The target was a DUF2513 domain-containing protein from Bacillota.

Target sequence: MKLNPDCVRDILLSVESICTCNRIMNYNSDSEDNPKLLRKYPCDEIVYHIQQCDKHGFLVDVNIRIEDEVYYINIKDLSPRGHAFIANIREDDIWNETKSIAEKVGSLSLPILAQIAENVIAERIESQTNLNYQ

Starting minibinder sequence: NAMEEELKAREDILYMIIYQLTRLLLAILAQLSELRQQQQESGEEDEELEEEEAELRRQFERYLQQFRQARRELREVQARLAAAEAANQ

Modelled complex:
Amino acid sequence: MKLNPDCVRDILLSVESICTCNRIMNYNSDSEDNPKLLRKYPCDEIVYHIQQCDKHGFLVDVNIRIEDEVYYINIKDLSPRGHAFIANIREDDIWNETKSIAEKVGSLSLPILAQIAENVIAERIESQTNLNYQ
Amino acid sequence: NAMEEELKAREDILYMIIYQLTRLLLAILAQLSELRQQQQESGEEDEELEEEEAELRRQFERYLQQFRQARRELREVQARLAAAEAANQ
């Protein structure tokens, strides 16, 4: 399945908004009570992107159980990398620039998407030093 | 192995440092923007507002240097992790 950057962002935003020291995020493929941002995606797309986020170290304590072709997913929290990535892409103008650059990359992966976002935010911060002299 | 675990722990720390510095830098930029608008609305130069701007710019430069250093160290840690993973194949 092709990486969908918007699905990645919506997953990480949902984890950030739901997870606390006492609360975990649940996703069930046959439930109507899943996180609101995730309801617009097919369940196989959500499962794929949660697995990508976990594989690349954006999430903490992901548990995936399958029973009768239904996925039951628990996510405890964002990792430090997950928090940093969300901070970089929370603003829509940063996110749209990140996606625009990512579309020019022939083989997009989640690590590459994250590196693009890190560079976009860094360039914005650095450009302000130059403008501040004027 | 123990070196790889130490590098992964350092990587996590660096991500949190960069996260905090990013928030601080963007907050200072927002404060500078608000301050410049106040100076324009006054129609004249205000010595107290100019000194406040100068202090914010000094804070920005200090945090910017830390931000640059943390990003360089993160790239170095990630390169060492990649080399260690290749050696374990």

Every structure and binding effect described here was predicted by computation, and none was measured.

The first variant, E45R/R68M, changed the binder's Glu45, a loop residue with no lasting target contact, and its Arg68, which formed a salt bridge from helix 2 to target Glu126. All told, it was predicted to bind far more weakly than the starting design. No reliable bound arrangement emerged. Losing the salt bridge was a plausible cause, although the two changes were not separated.

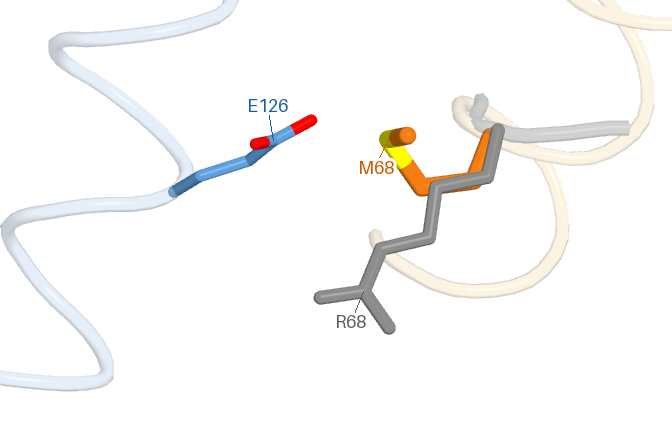
R68M beside target Glu126, with the old side chain in gray, the new one in orange and the target in blue. In every panel, a dashed line is a polar contact in that particular model; the discussion ignores those that don't recur across predictions.

R71V replaced an arginine on helix 2 that hydrogen-bonded to target Asn119 and rested against Ala122. Under R71V, predicted binding was far worse. The binder could not be placed with confidence, perhaps because valine was too short to reach those residues and had no polar group to offer.

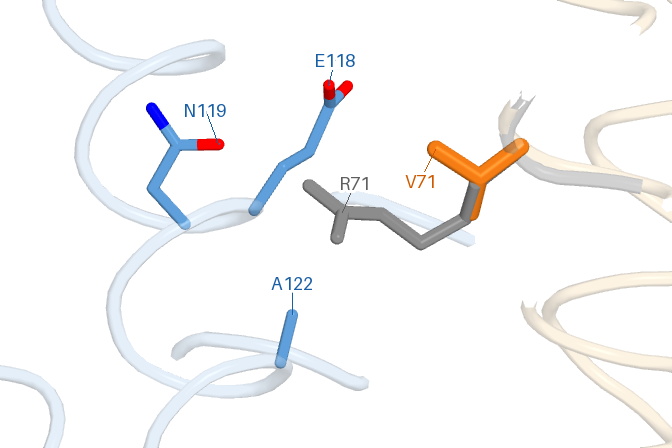
R71V, laid onto the earlier design's pose, with target Glu118, Asn119 and Ala122.

R68A trimmed the partner of target Glu126 to a methyl group. Relative to the incumbent, still the starting design, it made a far poorer predicted binder. Alanine held no steady contact, and binder Leu64 came away from target Thr129, suggesting that the salt bridge also supported nearby packing.

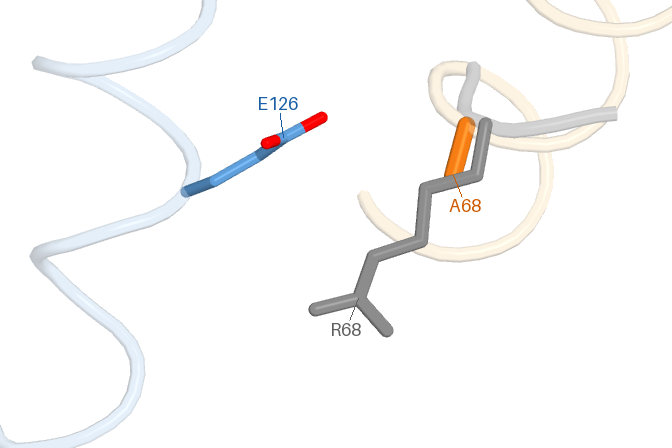
R68A with target Glu126.

R68K offered the same target glutamate a different positive side chain. Binding under R68K was predicted to be impaired, though less severely than with alanine. Lysine touched Glu126 without forming the salt bridge, while binder Thr22 gained contact with target Ile121. Charge alone was apparently insufficient without arginine's reach and broad guanidinium group.

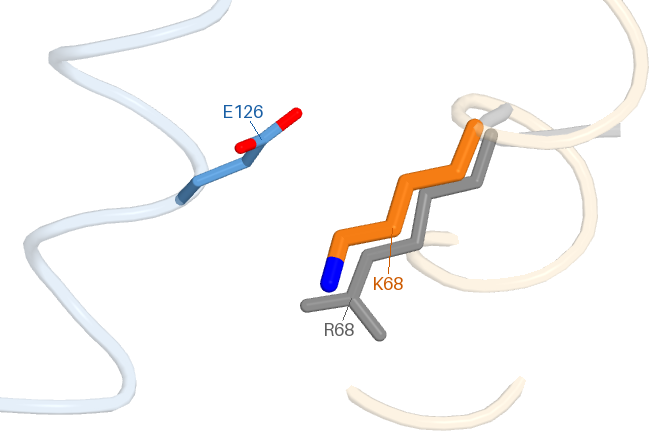
R68K with target Glu126.

F60H changed a phenylalanine on helix 2 that lay against target Ile125. All told, this variant was predicted to bind more strongly, and it became the incumbent. His60 rested on target Thr129 and hydrogen-bonded to both Thr129 and Tyr133. Binder Arg36 also engaged target Asn132, and binder Arg57 met Tyr133. A ring with polar nitrogens probably suited these hydroxyl-bearing neighbours better than a hydrocarbon ring did.

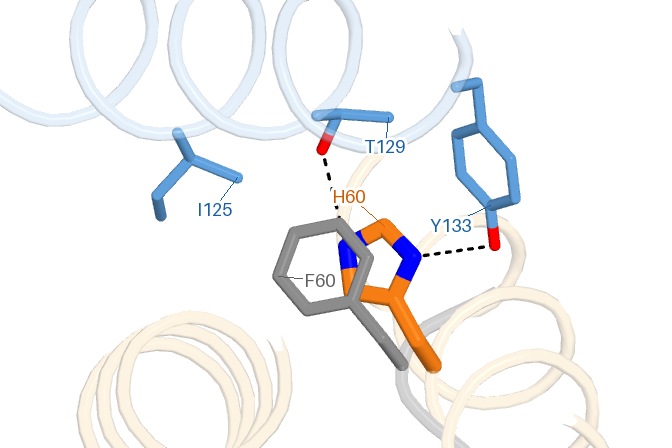
F60H with target Ile125, Thr129 and Tyr133.

L26F enlarged a leucine on helix 1 that touched target Ile125 in the incumbent. Under L26F, modelled binding was better, and the change was carried forward with F60H. Phenylalanine spread across target Ile121, Arg124, Ile125 and Gln128. Covering more of that helix likely outweighed the lost contact between binder Tyr19 and target Ala84.

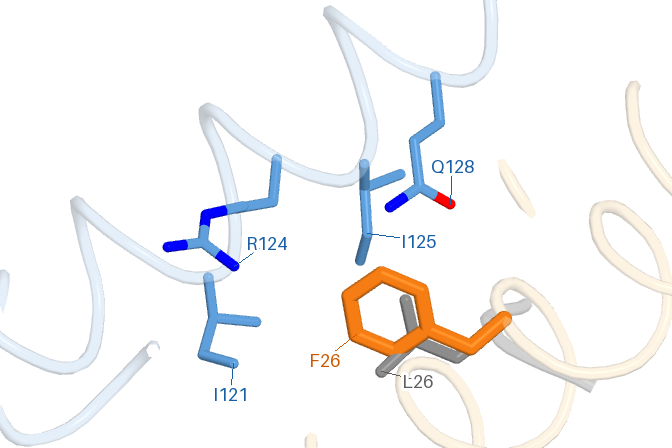
L26F with target Ile121, Arg124, Ile125 and Gln128.

L25A/F26W enlarged that ring again while shrinking binder Leu25, which leaned on target Ile125. Relative to the incumbent, the pair made a far poorer predicted binder. No dependable complex was obtained. Alanine may have left a gap, or tryptophan may have crowded the surface, but neither change was tried alone.

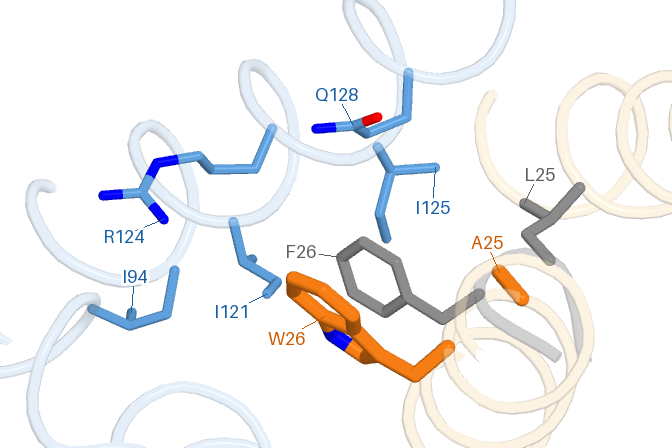
L25A/F26W with target Ile94, Ile121, Arg124, Ile125 and Gln128.

R68F put an aromatic ring in place of the arginine paired with target Glu126. Computed binding under R68F was greatly impaired. Phenylalanine lay against target Ala122 and Glu126, and binder Tyr19 gained contact with target His83 and Ala84, but binder Arg71 left Ala122. Nonpolar contact seemed a poor substitute for the salt bridge.

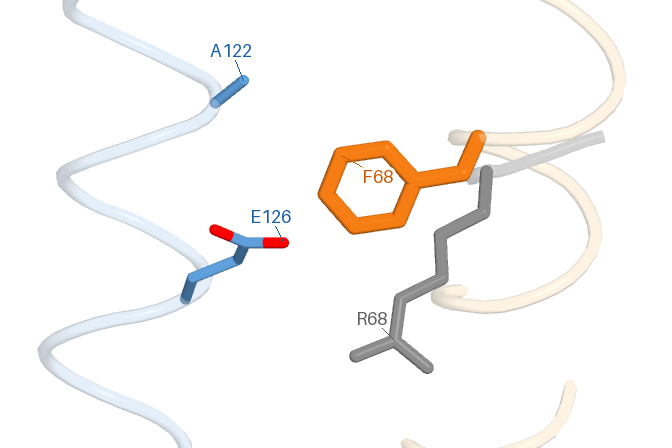
R68F with target Ala122 and Glu126.

Y15F removed the hydroxyl from a helix 1 tyrosine that touched target Pro80, Arg81 and Ala84 and hydrogen-bonded to Arg81. All told, the variant was expected to bind more weakly. Phe15 kept only its packing against Arg81, and binder Asp12 left Pro80. The hydroxyl probably helped seat this end of the helix, and new contacts elsewhere with target Glu118 and Ile121 did not compensate.

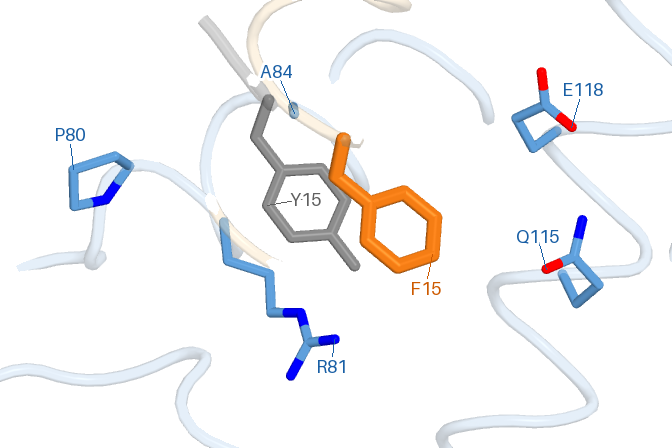
Y15F with target Pro80, Arg81, Ala84, Gln115 and Glu118.

L29Y changed a helix 1 leucine lying against target Gln128 and Asn132. Under L29Y, predicted binding was essentially unaffected, so leucine stayed. Tyrosine touched target Gln128 and Leu131, while binder His60 traded its hydrogen bond to target Thr129 for one to Gln128, and binder Phe26 lost contact with Gln128. Gains and losses appeared to cancel.

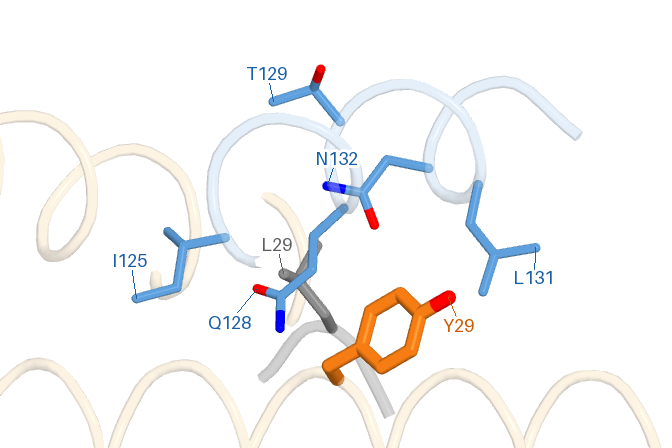
L29Y with target Ile125, Gln128, Thr129, Leu131 and Asn132.

R57V/R71Q replaced two arginines on helix 2. Arg57 had hydrogen-bonded to the backbone of target Asn132 and touched Tyr133. Arg71 had hydrogen-bonded to target Asn119 and the Glu118 backbone, and touched Ala122. Relative to the incumbent, this was a far poorer binder in the prediction. Val57 still held Tyr133, partly through a backbone hydrogen bond, whereas Gln71 only grazed Glu118 and Ala122. That pointed toward position 71, as R71V had, without isolating it.

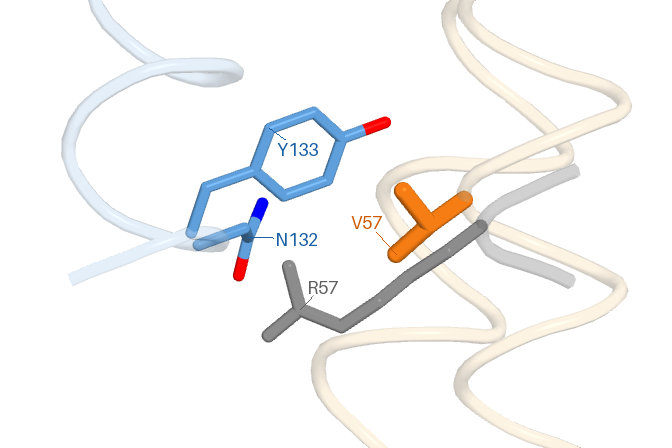
R57V with target Asn132 and Tyr133.

T22S/R23E altered neighbours on helix 1: Thr22 brushed target Ile121 and Ile125, and Arg23 had no persistent partner. Binding under T22S/R23E was predicted to improve, and both changes joined the incumbent. Their own contacts stayed the same and did not explain the gain. Farther along, binder Asp12 moved from target Pro80 into a salt bridge with Arg81. Binder Tyr15 gave up target Ala84 and its hydrogen bond to Arg81, and met Glu118. That rearrangement may have helped, but neither change could be credited alone.

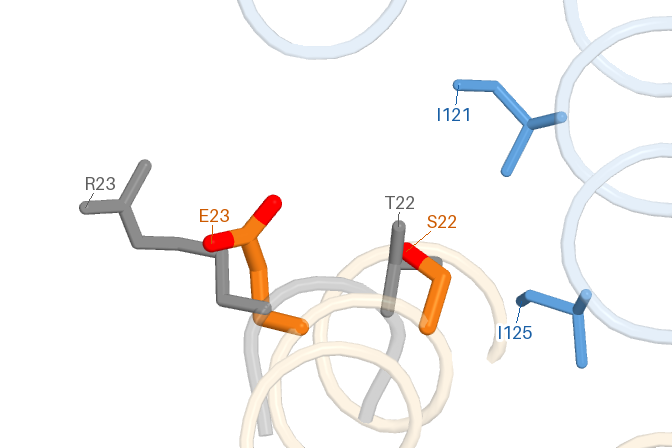
T22S/R23E with target Ile121 and Ile125.

L64A shortened a helix 2 leucine that only skimmed target Ile125, Glu126 and Thr129. All told, the variant was predicted to bind far more weakly. Alanine made no lasting contact, and the distant salt bridge from binder Asp12 to target Arg81 disappeared. Despite its light touch, leucine may have filled space that kept the binder properly angled.

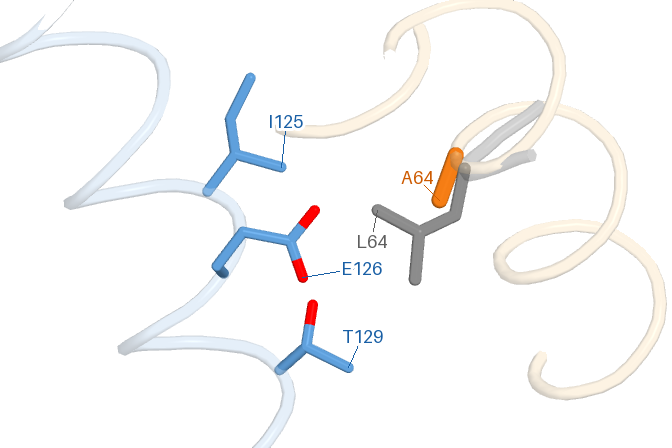
L64A with target Ile125, Glu126 and Thr129.

L64A/F67Y combined that truncation with a hydroxyl on binder Phe67, which sat against target Ala122 and Ile125. Under this pair, computed binding was far worse. Tyr67 kept those partners and Ala64 grazed Ile125, but the binder shifted and its Asp12 again lost target Arg81. Since L64A alone had been so costly, tyrosine's share remained unclear.

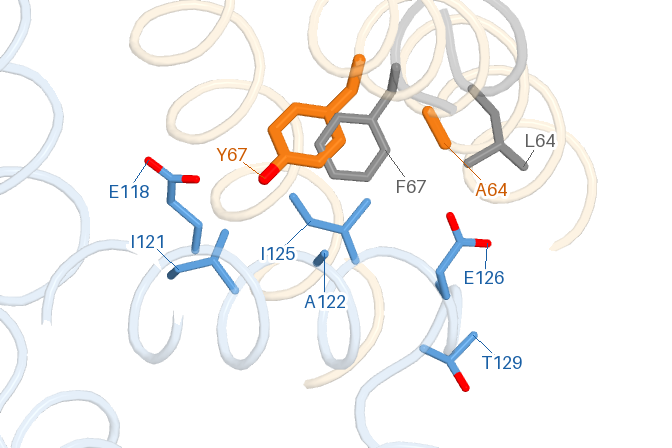
L64A/F67Y with target Glu118, Ile121, Ala122, Ile125, Glu126 and Thr129.

R57Q/E61D changed the arginine that held target Tyr133 and the Asn132 backbone, along with a helix 2 glutamate lacking any steady contact. Relative to the incumbent, it made a roughly equivalent predicted binder and was not kept. Gln57 hydrogen-bonded to Asn132 and Tyr133, and Asp61 to Tyr133, but binder His60 lost its hold on that tyrosine. The target residue seemed simply to have exchanged partners.

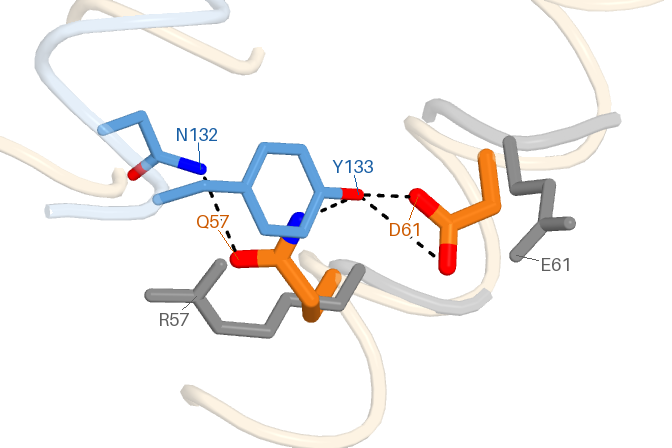
R57Q/E61D with target Asn132 and Tyr133.

S22T/F67Y restored threonine where binder Ser22 brushed target Ile121 and Ile125, and added a hydroxyl to the ring resting on target Ala122 and Ile125. Modelled binding under this pair was greatly impaired. Thr22 lightly touched target Asn88 and Ile121, Tyr67 kept the ring's contacts, and binder Asp12 lost its salt bridge. A hydroxyl may have been unwelcome in that nonpolar patch, although the threonine could also have contributed.

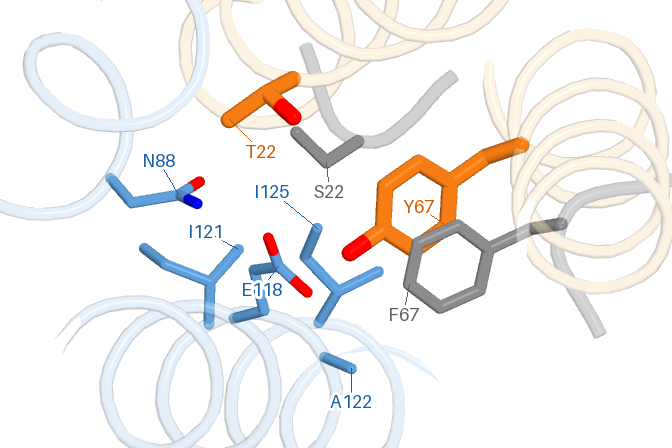
S22T/F67Y with target Asn88, Glu118, Ile121, Ala122 and Ile125.

Y15F was tried again, now that binder Tyr15 lay against target Arg81 and Glu118 without its earlier hydrogen bond. All told, the variant was predicted to bind more weakly. Phe15 retained only Arg81, and binder Asp12 lost its salt bridge to that residue. The hydroxyl's value therefore seemed to extend beyond a single bond, perhaps to positioning the ring and its neighbours.

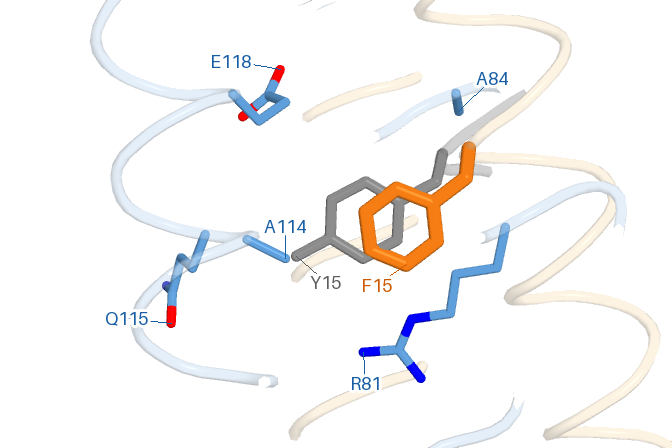
Y15F with target Arg81, Ala84, Ala114, Gln115 and Glu118.

The best design overall carried T22S/R23E/L26F/F60H. It was predicted to bind far better than the start, with a confidently modelled interface.

Final sequence: NAMEEELKAREDILYMIIYQLSELLFAILAQLSELRQQQQESGEEDEELEEEEAELRRQHERYLQQFRQARRELREVQARLAAAEAANQ

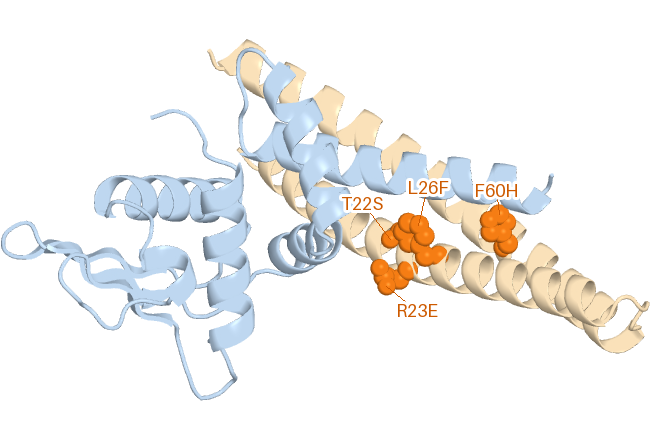
The whole final complex, with the target in pale blue, the binder in pale orange and side chains that differ from the start as orange spheres.

For this target, the predictions favored a nonpolar centre bordered by specific polar contacts. Binder Leu25, Phe26 and Phe67 covered the patch around target Ile121, Ala122 and Ile125, with Leu64 alongside. Around them, the preferred binder residues were arginine at 68 for target Glu126, arginine at 71 for Glu118 and Asn119, and histidine at 60 for Thr129 and Tyr133. Tyrosine was favored at 15, where it joined binder Glu11 and Asp12 around target Arg81, while Ser22 and Glu23 were supported only as a pair.

Binder position 29 tolerated tyrosine, and positions 57 and 61 accepted another polar pairing, without predicted gain. The predictions argued against replacing Arg68, even with lysine, shortening Arg71 or Leu64, or removing the Tyr15 hydroxyl. They also suggested caution with alanine at 25, tryptophan at 26 and tyrosine at 67, each of which fared poorly but was tried only alongside another change.